How can a small helical protein hold a surface where opposite charges lie side by side with nonpolar groups? The site here, on a LuxR C-terminal-related transcriptional regulator from Streptomyces, mixes arginines and acidic residues with leucine, proline and cysteine. Any side chain placed against it must suit both the local shape and the nearby charges. All structures and binding effects below come from computation, and none has been measured.

The target sequence is: MSATTALKIPLAPRERQLLEALADGSTLAAAAEHIGLREMTAKGYLQHAKEKLGGMRRTAAAIATAYATKSITPPDLLDVEGLCISREQRVLVPLVVRGERTAEIAAAVRRPAALVSEDIRGLMAALGARNSAHLAKLAWQYRLLTREEVLAWKL

The starting minibinder, with two helices and 83 residues, is: HSSSGDSSENEELAAEQAAIITQLRYIRPELRLLIMILNILRRNGGGGNPRIRRLLRRMRQILNRRQDALEARYMEIEARRQQ

The two are predicted to dock like this:
């Protein structure tokens, strides 16, 4: 697929606001309240955003795709030199953001599932990620995801 | 002496996997510490004794290789036990 990646149908303003709030680590309920929506309405906006973003089933993957397609404003990059995660943890980041289950991740990296689970908890703690949606933003900011990598997820 | 049936071999393989996890439990905190120290040194413009930095990178490489080998052995045993 081409590196040219504008969405066929742009995100609506409410869809962008919602993704940005979720990327800050808010629950759907808190994000909905912040932007003045009932939670059921916010669920609808989130589902429509996911459809526009290539049918991503997980909010974290949708946020990463939204950054990669420039459908929401990418956050400011952070200085990676203070980041204390292992080589093995760095490899896990795209898989977690993409929404792979721990067992699937462990099989893909050929490592014991219990240790992969510990590494995921450890990288979340090291990055200060509240949830996987927040991890997507932090991963982008620390350059642990690249645009090319995220756009390839549909292939 | 004892029969070398599948049950006995499976118990030995499970014990080897448990021993591997125990060894990894020792190695992993040391790797985290080395990562933290090397990141602090890098952030400070490569400060500190160059010989010490090289030693720490060497130690990290050695522990990474041990971790990789232990995890590979664990997964090899896992495959055998699932046959």

In the starting model, binder Ile21, Leu24 and Arg28 on helix 1 surround target Leu115, while binder Arg25 and Arg28 reach nearby acids. Helix 2 runs past target Arg87, Glu88, Arg110, Arg111 and Pro112. Every mutation is in the binder, and each variant is built on and compared with the incumbent, the best design so far.

What happens on changing arginine 43 to glutamine in helix 1 and asparagine 64 to arginine in helix 2?

Result: Predicted binding is weaker. Arg43 only grazes target Glu81 and Gly82, and Asn64 grazes target Arg87 and Glu88. The variant cannot be placed reliably, and these faint contacts do not explain the loss.

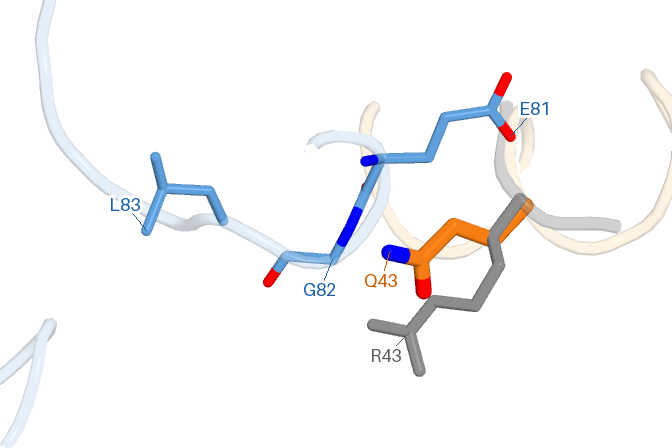
Arginine 43 to glutamine, overlaid on the earlier pose near target Glu81, Gly82 and Leu83; in close-ups, old side chains are gray, new ones orange and target residues blue. Only one of the repeated predictions is pictured each time, with dashes for its possible hydrogen bonds; some don't hold up in repeat predictions, and the text doesn't count them.

What does arginine 25 to leucine, in helix 1, do?

Result: The mutation is computed to be unfavorable. Arg25 forms a salt bridge with target Glu118, and the variant has no dependable binding geometry. Leucine offers neither charge nor hydrogen bonds, so it may be a poor neighbor for a carboxylate.

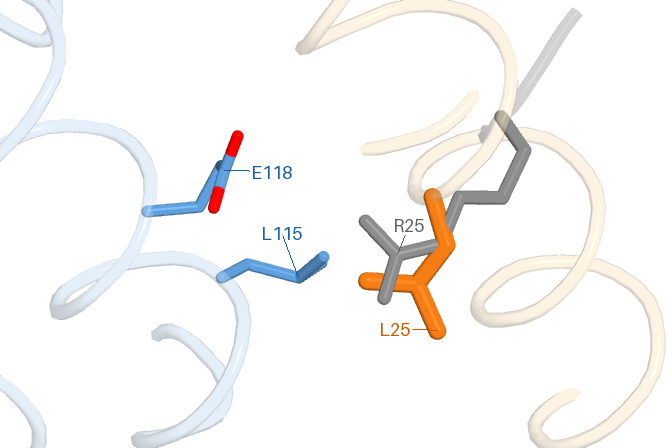
Arginine 25 to leucine, with target Leu115 and Glu118.

How does arginine 42 to glutamine fare alongside glutamine 67 to lysine?

Result: The variant is predicted to bind more weakly. Arg42, on helix 1, brushes target Glu81, and Gln67, on helix 2, brushes target Glu88. Lysine might seem a natural partner for that acid, but the modelled complex is too uncertain to show what either mutation does.

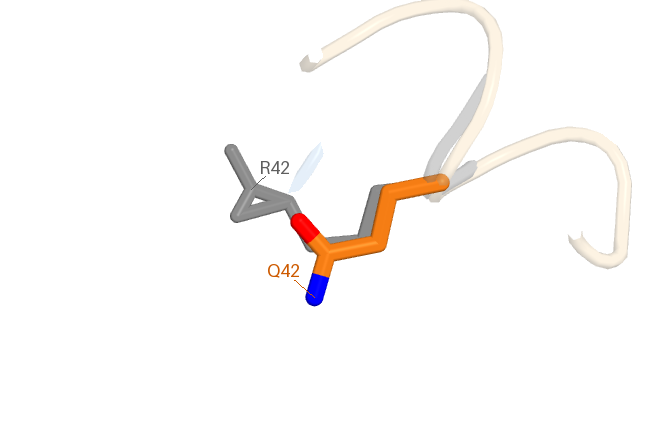
Arginine 42 to glutamine, overlaid on the earlier pose, with no target residue close enough to draw.

What follows from arginine 25 to asparagine with glutamate 71 to glutamine?

Result: Predicted binding is about the same, and the incumbent stays. Asn25 gives up the salt bridge and only skims target Leu115 and Glu118. On helix 2, Gln71 trades a salt bridge with target Arg111 for a hydrogen bond and still lies against Arg111 and Pro112. Elsewhere, binder Arg28 loses its hydrogen bond to the target Leu115 backbone, and binder Ile35 leaves target Cys84. Both salt bridges appear dispensable with these polar replacements.

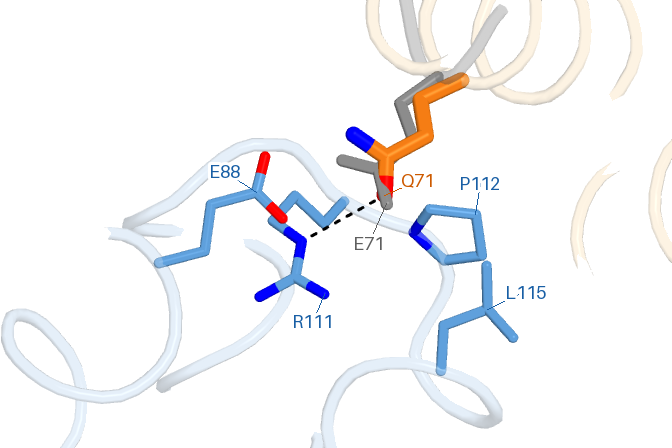
Glutamate 71 to glutamine, with target Glu88, Arg111, Pro112 and Leu115.

What comes of arginine 43 to tyrosine and tyrosine 74 to tryptophan?

Result: The pair is computed to be unfavorable. Arg43 lies at the fringe, by target Glu81 and Gly82, while Tyr74 on helix 2 rests on target Pro112. Aromatic rings often sit well on proline, but a larger one may not fit here. With no trustworthy model of the complex, either mutation could be responsible.

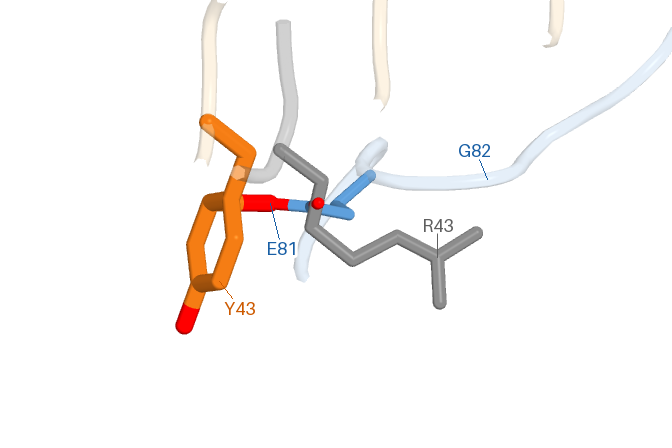
Arginine 43 to tyrosine, with target Glu81 and Gly82.

What about isoleucine 21 to glutamine and arginine 25 to lysine, a turn apart on helix 1?

Result: Predicted binding is weaker, and the variant's placement is uncertain. Ile21 makes nonpolar contact with target Leu115, and Arg25 pairs with target Glu118. Since lysine keeps the charge, a polar amide beside the leucine is a plausible cause, though it is not tested alone.

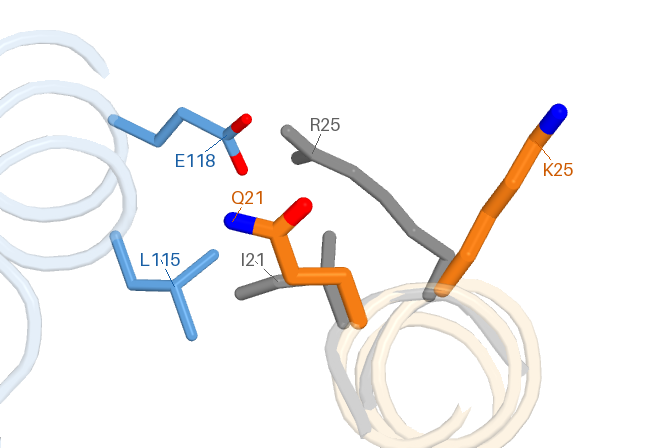
Isoleucine 21 to glutamine and arginine 25 to lysine, overlaid on the earlier pose near target Leu115 and Glu118.

What is the effect of proline 29 to alanine, within helix 1?

Result: The variant is predicted to bind more tightly and becomes the incumbent. Neither residue keeps contact with the target. Proline lacks the backbone NH used in helical hydrogen bonding, so alanine may steady the helix next to binder Arg28. Binder Arg25 gains contact with target Leu115, while binder Met75 loses contact with target Pro112.

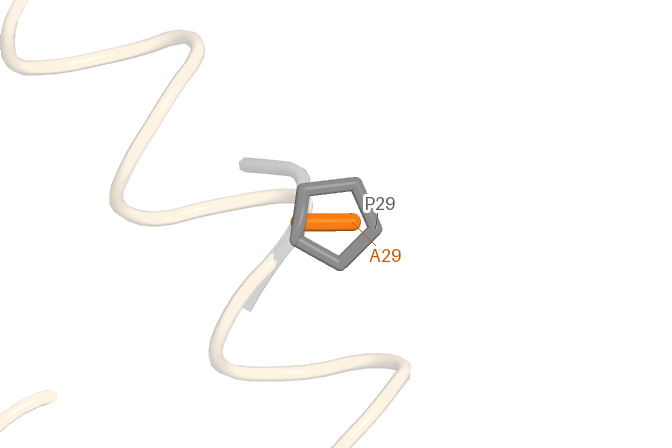
Proline 29 to alanine, with no target residue close enough to draw.

How does the design respond to arginine 25 to glutamate and methionine 75 to arginine?

Result: Predicted binding is much weaker, and no reliable complex emerges. Arg25 meets target Leu115 and Glu118, and Met75 on helix 2 lies against target Arg110 and Arg111. Each mutation would bring like charges together, so repulsion at either or both spots is a reasonable inference.

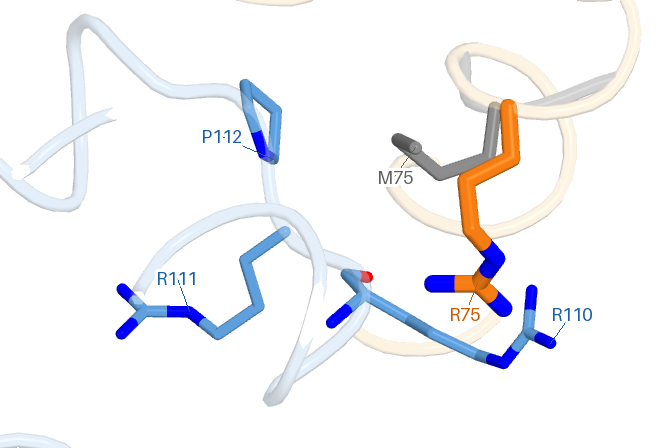
Methionine 75 to arginine, overlaid on the earlier pose near target Arg110, Arg111 and Pro112.

What do aspartate 6 to serine and leucine 41 to isoleucine, both in helix 1, do?

Result: The pair is computed to be roughly neutral and is not kept. Neither position has a lasting target contact before or after, which probably explains the tolerance.

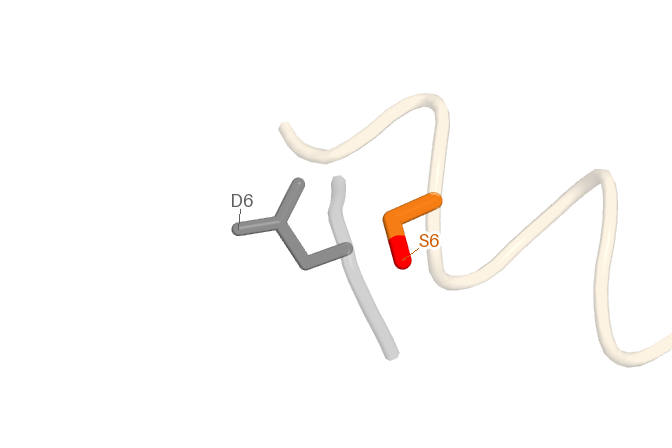
Aspartate 6 to serine, with no target residue close enough to draw.

What happens with isoleucine 62 to valine, in helix 2?

Result: Predicted binding is essentially unchanged, so the incumbent stands. The mutation trims one carbon from a side chain that does not engage the target.

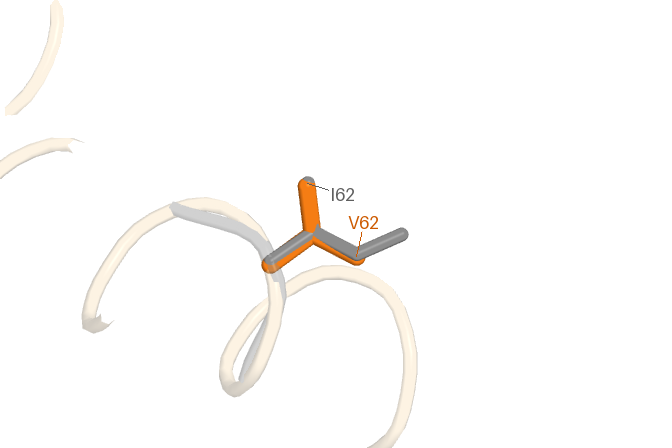
Isoleucine 62 to valine, with no target residue close enough to draw.

What follows from arginine 28 to methionine together with tyrosine 74 to lysine?

Result: The variant is predicted to bind far more weakly, with no dependable placement. Arg28 lies on target Leu115 and pairs with target Asp119, despite sitting near target Arg111. Methionine would relieve that like-charge approach but forfeit the salt bridge. Lys74 replaces the ring on target Pro112 with a flexible cation. Either change could be costly.

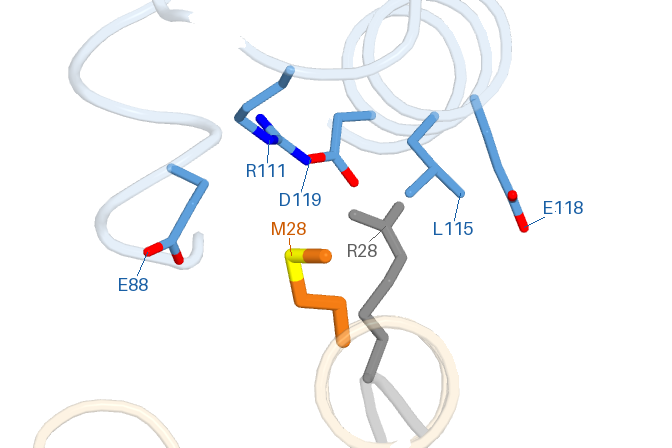
Arginine 28 to methionine, with target Glu88, Arg111, Leu115, Glu118 and Asp119.

How do glutamate 71 to serine and tyrosine 74 to leucine fare on helix 2?

Result: They are computed to be strongly unfavorable, and the complex cannot be modelled with confidence. Glu71 lies along target Arg111 and pairs with its charge, while Tyr74 covers target Pro112. Serine is probably too short to do what glutamate or glutamine does, and leucine lacks a flat ring, but their effects cannot be separated.

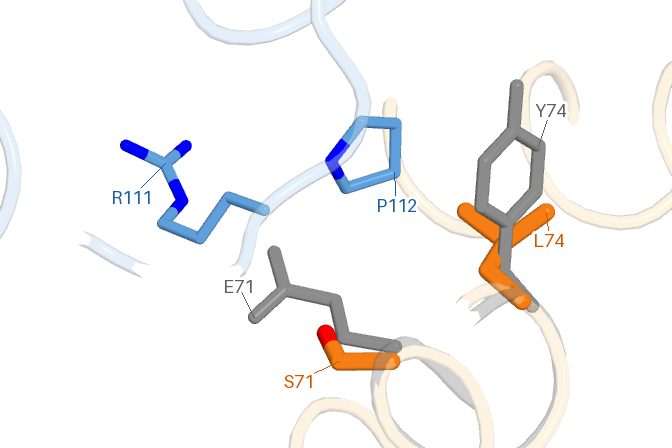
Glutamate 71 to serine and tyrosine 74 to leucine, overlaid on the earlier pose near target Arg111 and Pro112.

What comes of asparagine 39 to histidine in helix 1 with arginine 66 to glutamine in helix 2?

Result: Predicted binding is stronger, and both mutations carry forward. In the incumbent, Asn39 only grazes target Leu83 and Cys84, whereas His39 settles against target Gly82 and Cys84. A ring may cover this loop better than a small amide. Position 66 has no steady target contact, though an indirect contribution remains possible.

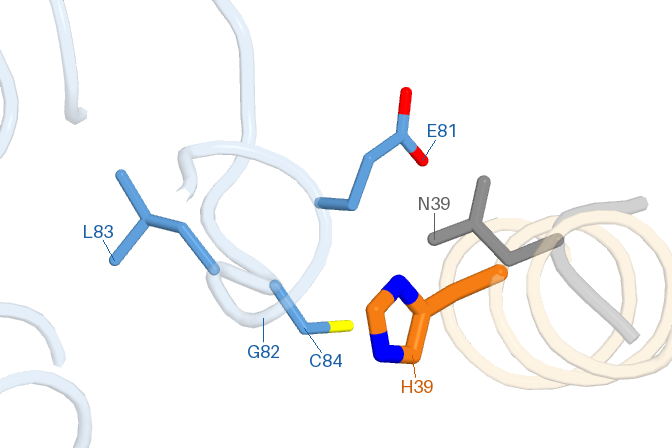
Asparagine 39 to histidine, with target Glu81, Gly82, Leu83 and Cys84.

What do isoleucine 35 to valine, in helix 1, and asparagine 64 to leucine do?

Result: The variant is predicted to bind much more weakly. The binder shifts, and Val35 meets target Gly82 and Cys84 where Ile35 met target Ser86. Leu64 loses asparagine's faint contact with target Glu88, although binder Met75 regains target Pro112. Either the shorter side chain at 35 or the nonpolar one at 64 may upset the fit.

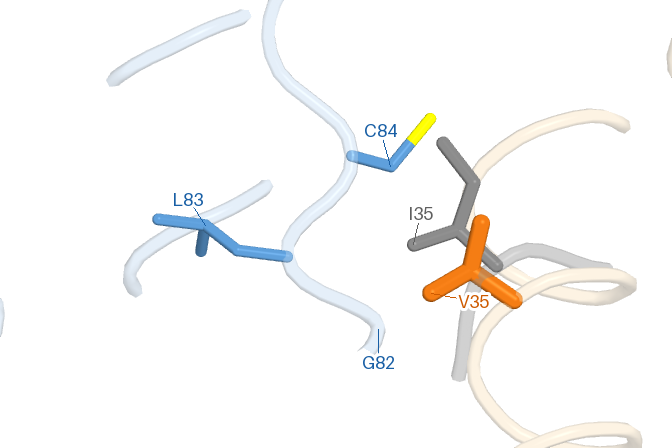
Isoleucine 35 to valine, with the old binder overlaid on the new pose near target Gly82, Leu83 and Cys84.

What about glutamine 23 to glutamate and histidine 39 to phenylalanine, both in helix 1?

Result: The pair is computed to be favorable and enters the incumbent. Phe39 keeps histidine's contacts with target Gly82 and Cys84 and adds Leu83, and binder Met75 returns to target Pro112. Position 23 makes no steady contact. The larger, less polar ring is the likelier explanation, but it is not isolated.

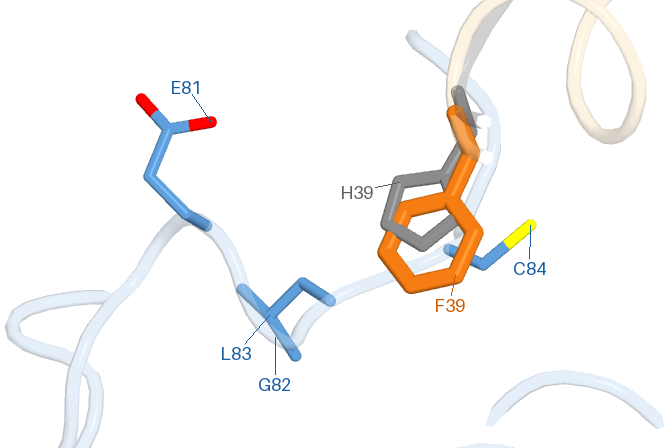
Histidine 39 to phenylalanine, with target Glu81, Gly82, Leu83 and Cys84.

How does histidine 1 to asparagine, at the binder's N-terminus, fare with asparagine 64 to glutamate?

Result: The variant is predicted to bind more tightly, and both mutations are kept. Position 1 does not engage the target. Glu64 lies against target Arg87, as Asn64 does in the incumbent, and brings its charge near target Glu88. Attraction to the arginine might outweigh that repulsion, but no salt bridge appears and the contacts leave the gain unexplained.

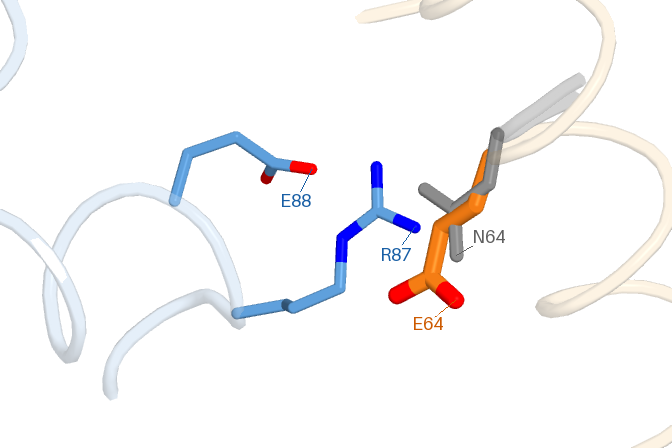
Asparagine 64 to glutamate, with target Arg87 and Glu88.

What happens on changing glutamate 64 to serine and methionine 75 to glutamine?

Result: Predicted binding is far weaker. Ser64 loses contact with target Arg87. Of the three target residues under Met75, Gln75 keeps Arg110 but loses Arg111 and Pro112. Binder Glu71 also leaves Pro112, while binder Arg25 picks up target Leu115. Helix 2 seems to loosen at two places, with neither mutation clearly the cause.

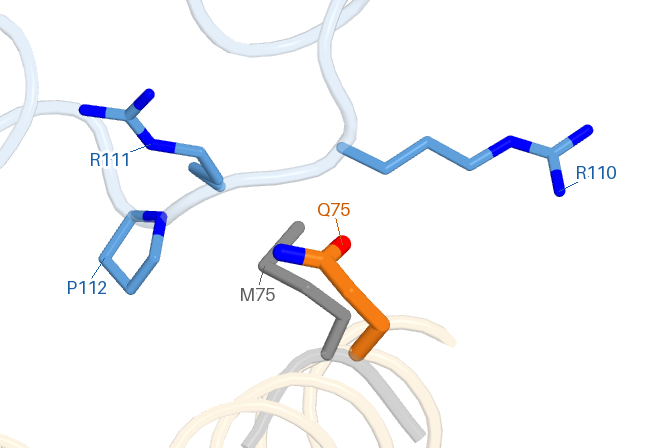
Methionine 75 to glutamine, with target Arg110, Arg111 and Pro112.

What follows from arginine 28 to aspartate with methionine 75 to tyrosine?

Result: The pair is computed to be strongly unfavorable. The binder adopts a different pose. Asp28 still touches target Leu115 and pairs with target Arg111, but Arg28's salt bridges to target Glu118 and Asp119 are gone. Tyr75 leaves methionine's place on target Arg110, Arg111 and Pro112 to touch target Ala114 and hydrogen bond to its backbone. The new contacts apparently do not make up for the old arrangement.

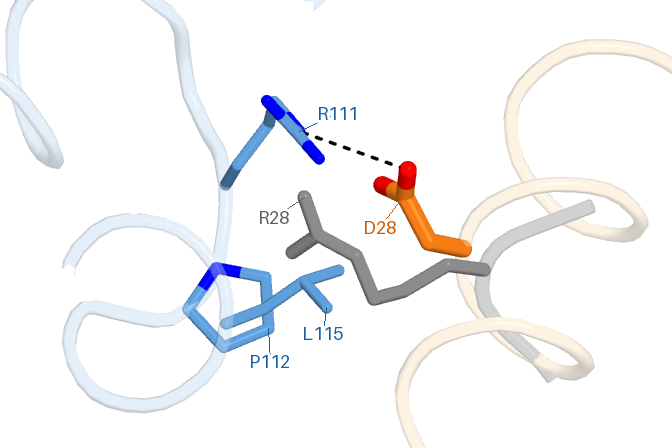
Arginine 28 to aspartate, with the old binder overlaid on the new pose near target Arg111, Pro112 and Leu115.

The best design overall carries histidine 1 to asparagine, glutamine 23 to glutamate, proline 29 to alanine, asparagine 39 to phenylalanine, asparagine 64 to glutamate and arginine 66 to glutamine. Its interface is modelled with confidence, and its predicted binding is much stronger than the starting design's.

Its sequence is: NSSSGDSSENEELAAEQAAIITELRYIRAELRLLIMILFILRRNGGGGNPRIRRLLRRMRQILERQQDALEARYMEIEARRQQ

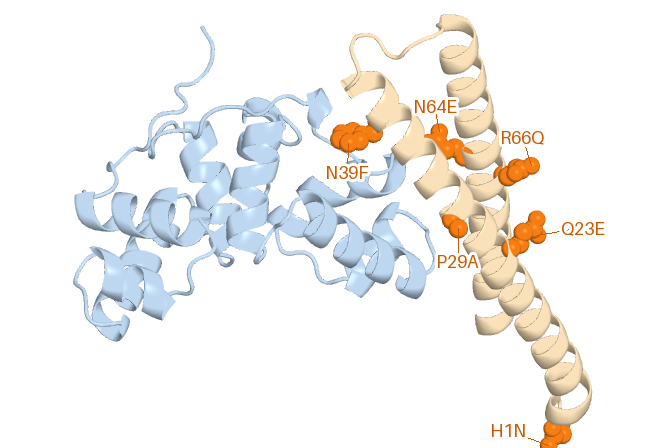
The final complex, with the target pale blue, the binder pale orange and side chains that differ from the start as orange spheres.

On helix 1, the predictions favor nonpolar Ile21 and Leu24 around target Leu115, with Arg28 reaching target Glu118 and Asp119. Position 25 suits arginine, with asparagine apparently tolerated, and position 29 prefers alanine to proline. Ile35 meets target Ser86, and an aromatic ring at 39 covers target Gly82, Leu83 and Cys84, while Arg42 hydrogen bonds to the Leu83 backbone.

On helix 2, they favor Glu64 and Asp68 beside target Arg87, with Gln67 hydrogen bonding to target Glu88. The target's Arg110, Arg111 and Pro112 patch is best served by glutamate or possibly glutamine at 71, tyrosine at 74 and methionine at 75.

The predictions argue against leucine at 25 and, less firmly because the mutations come in pairs, against acids at 25 or 28, a polar residue at 21, shorter side chains at 35, 64 or 71, and replacing Tyr74 or Met75.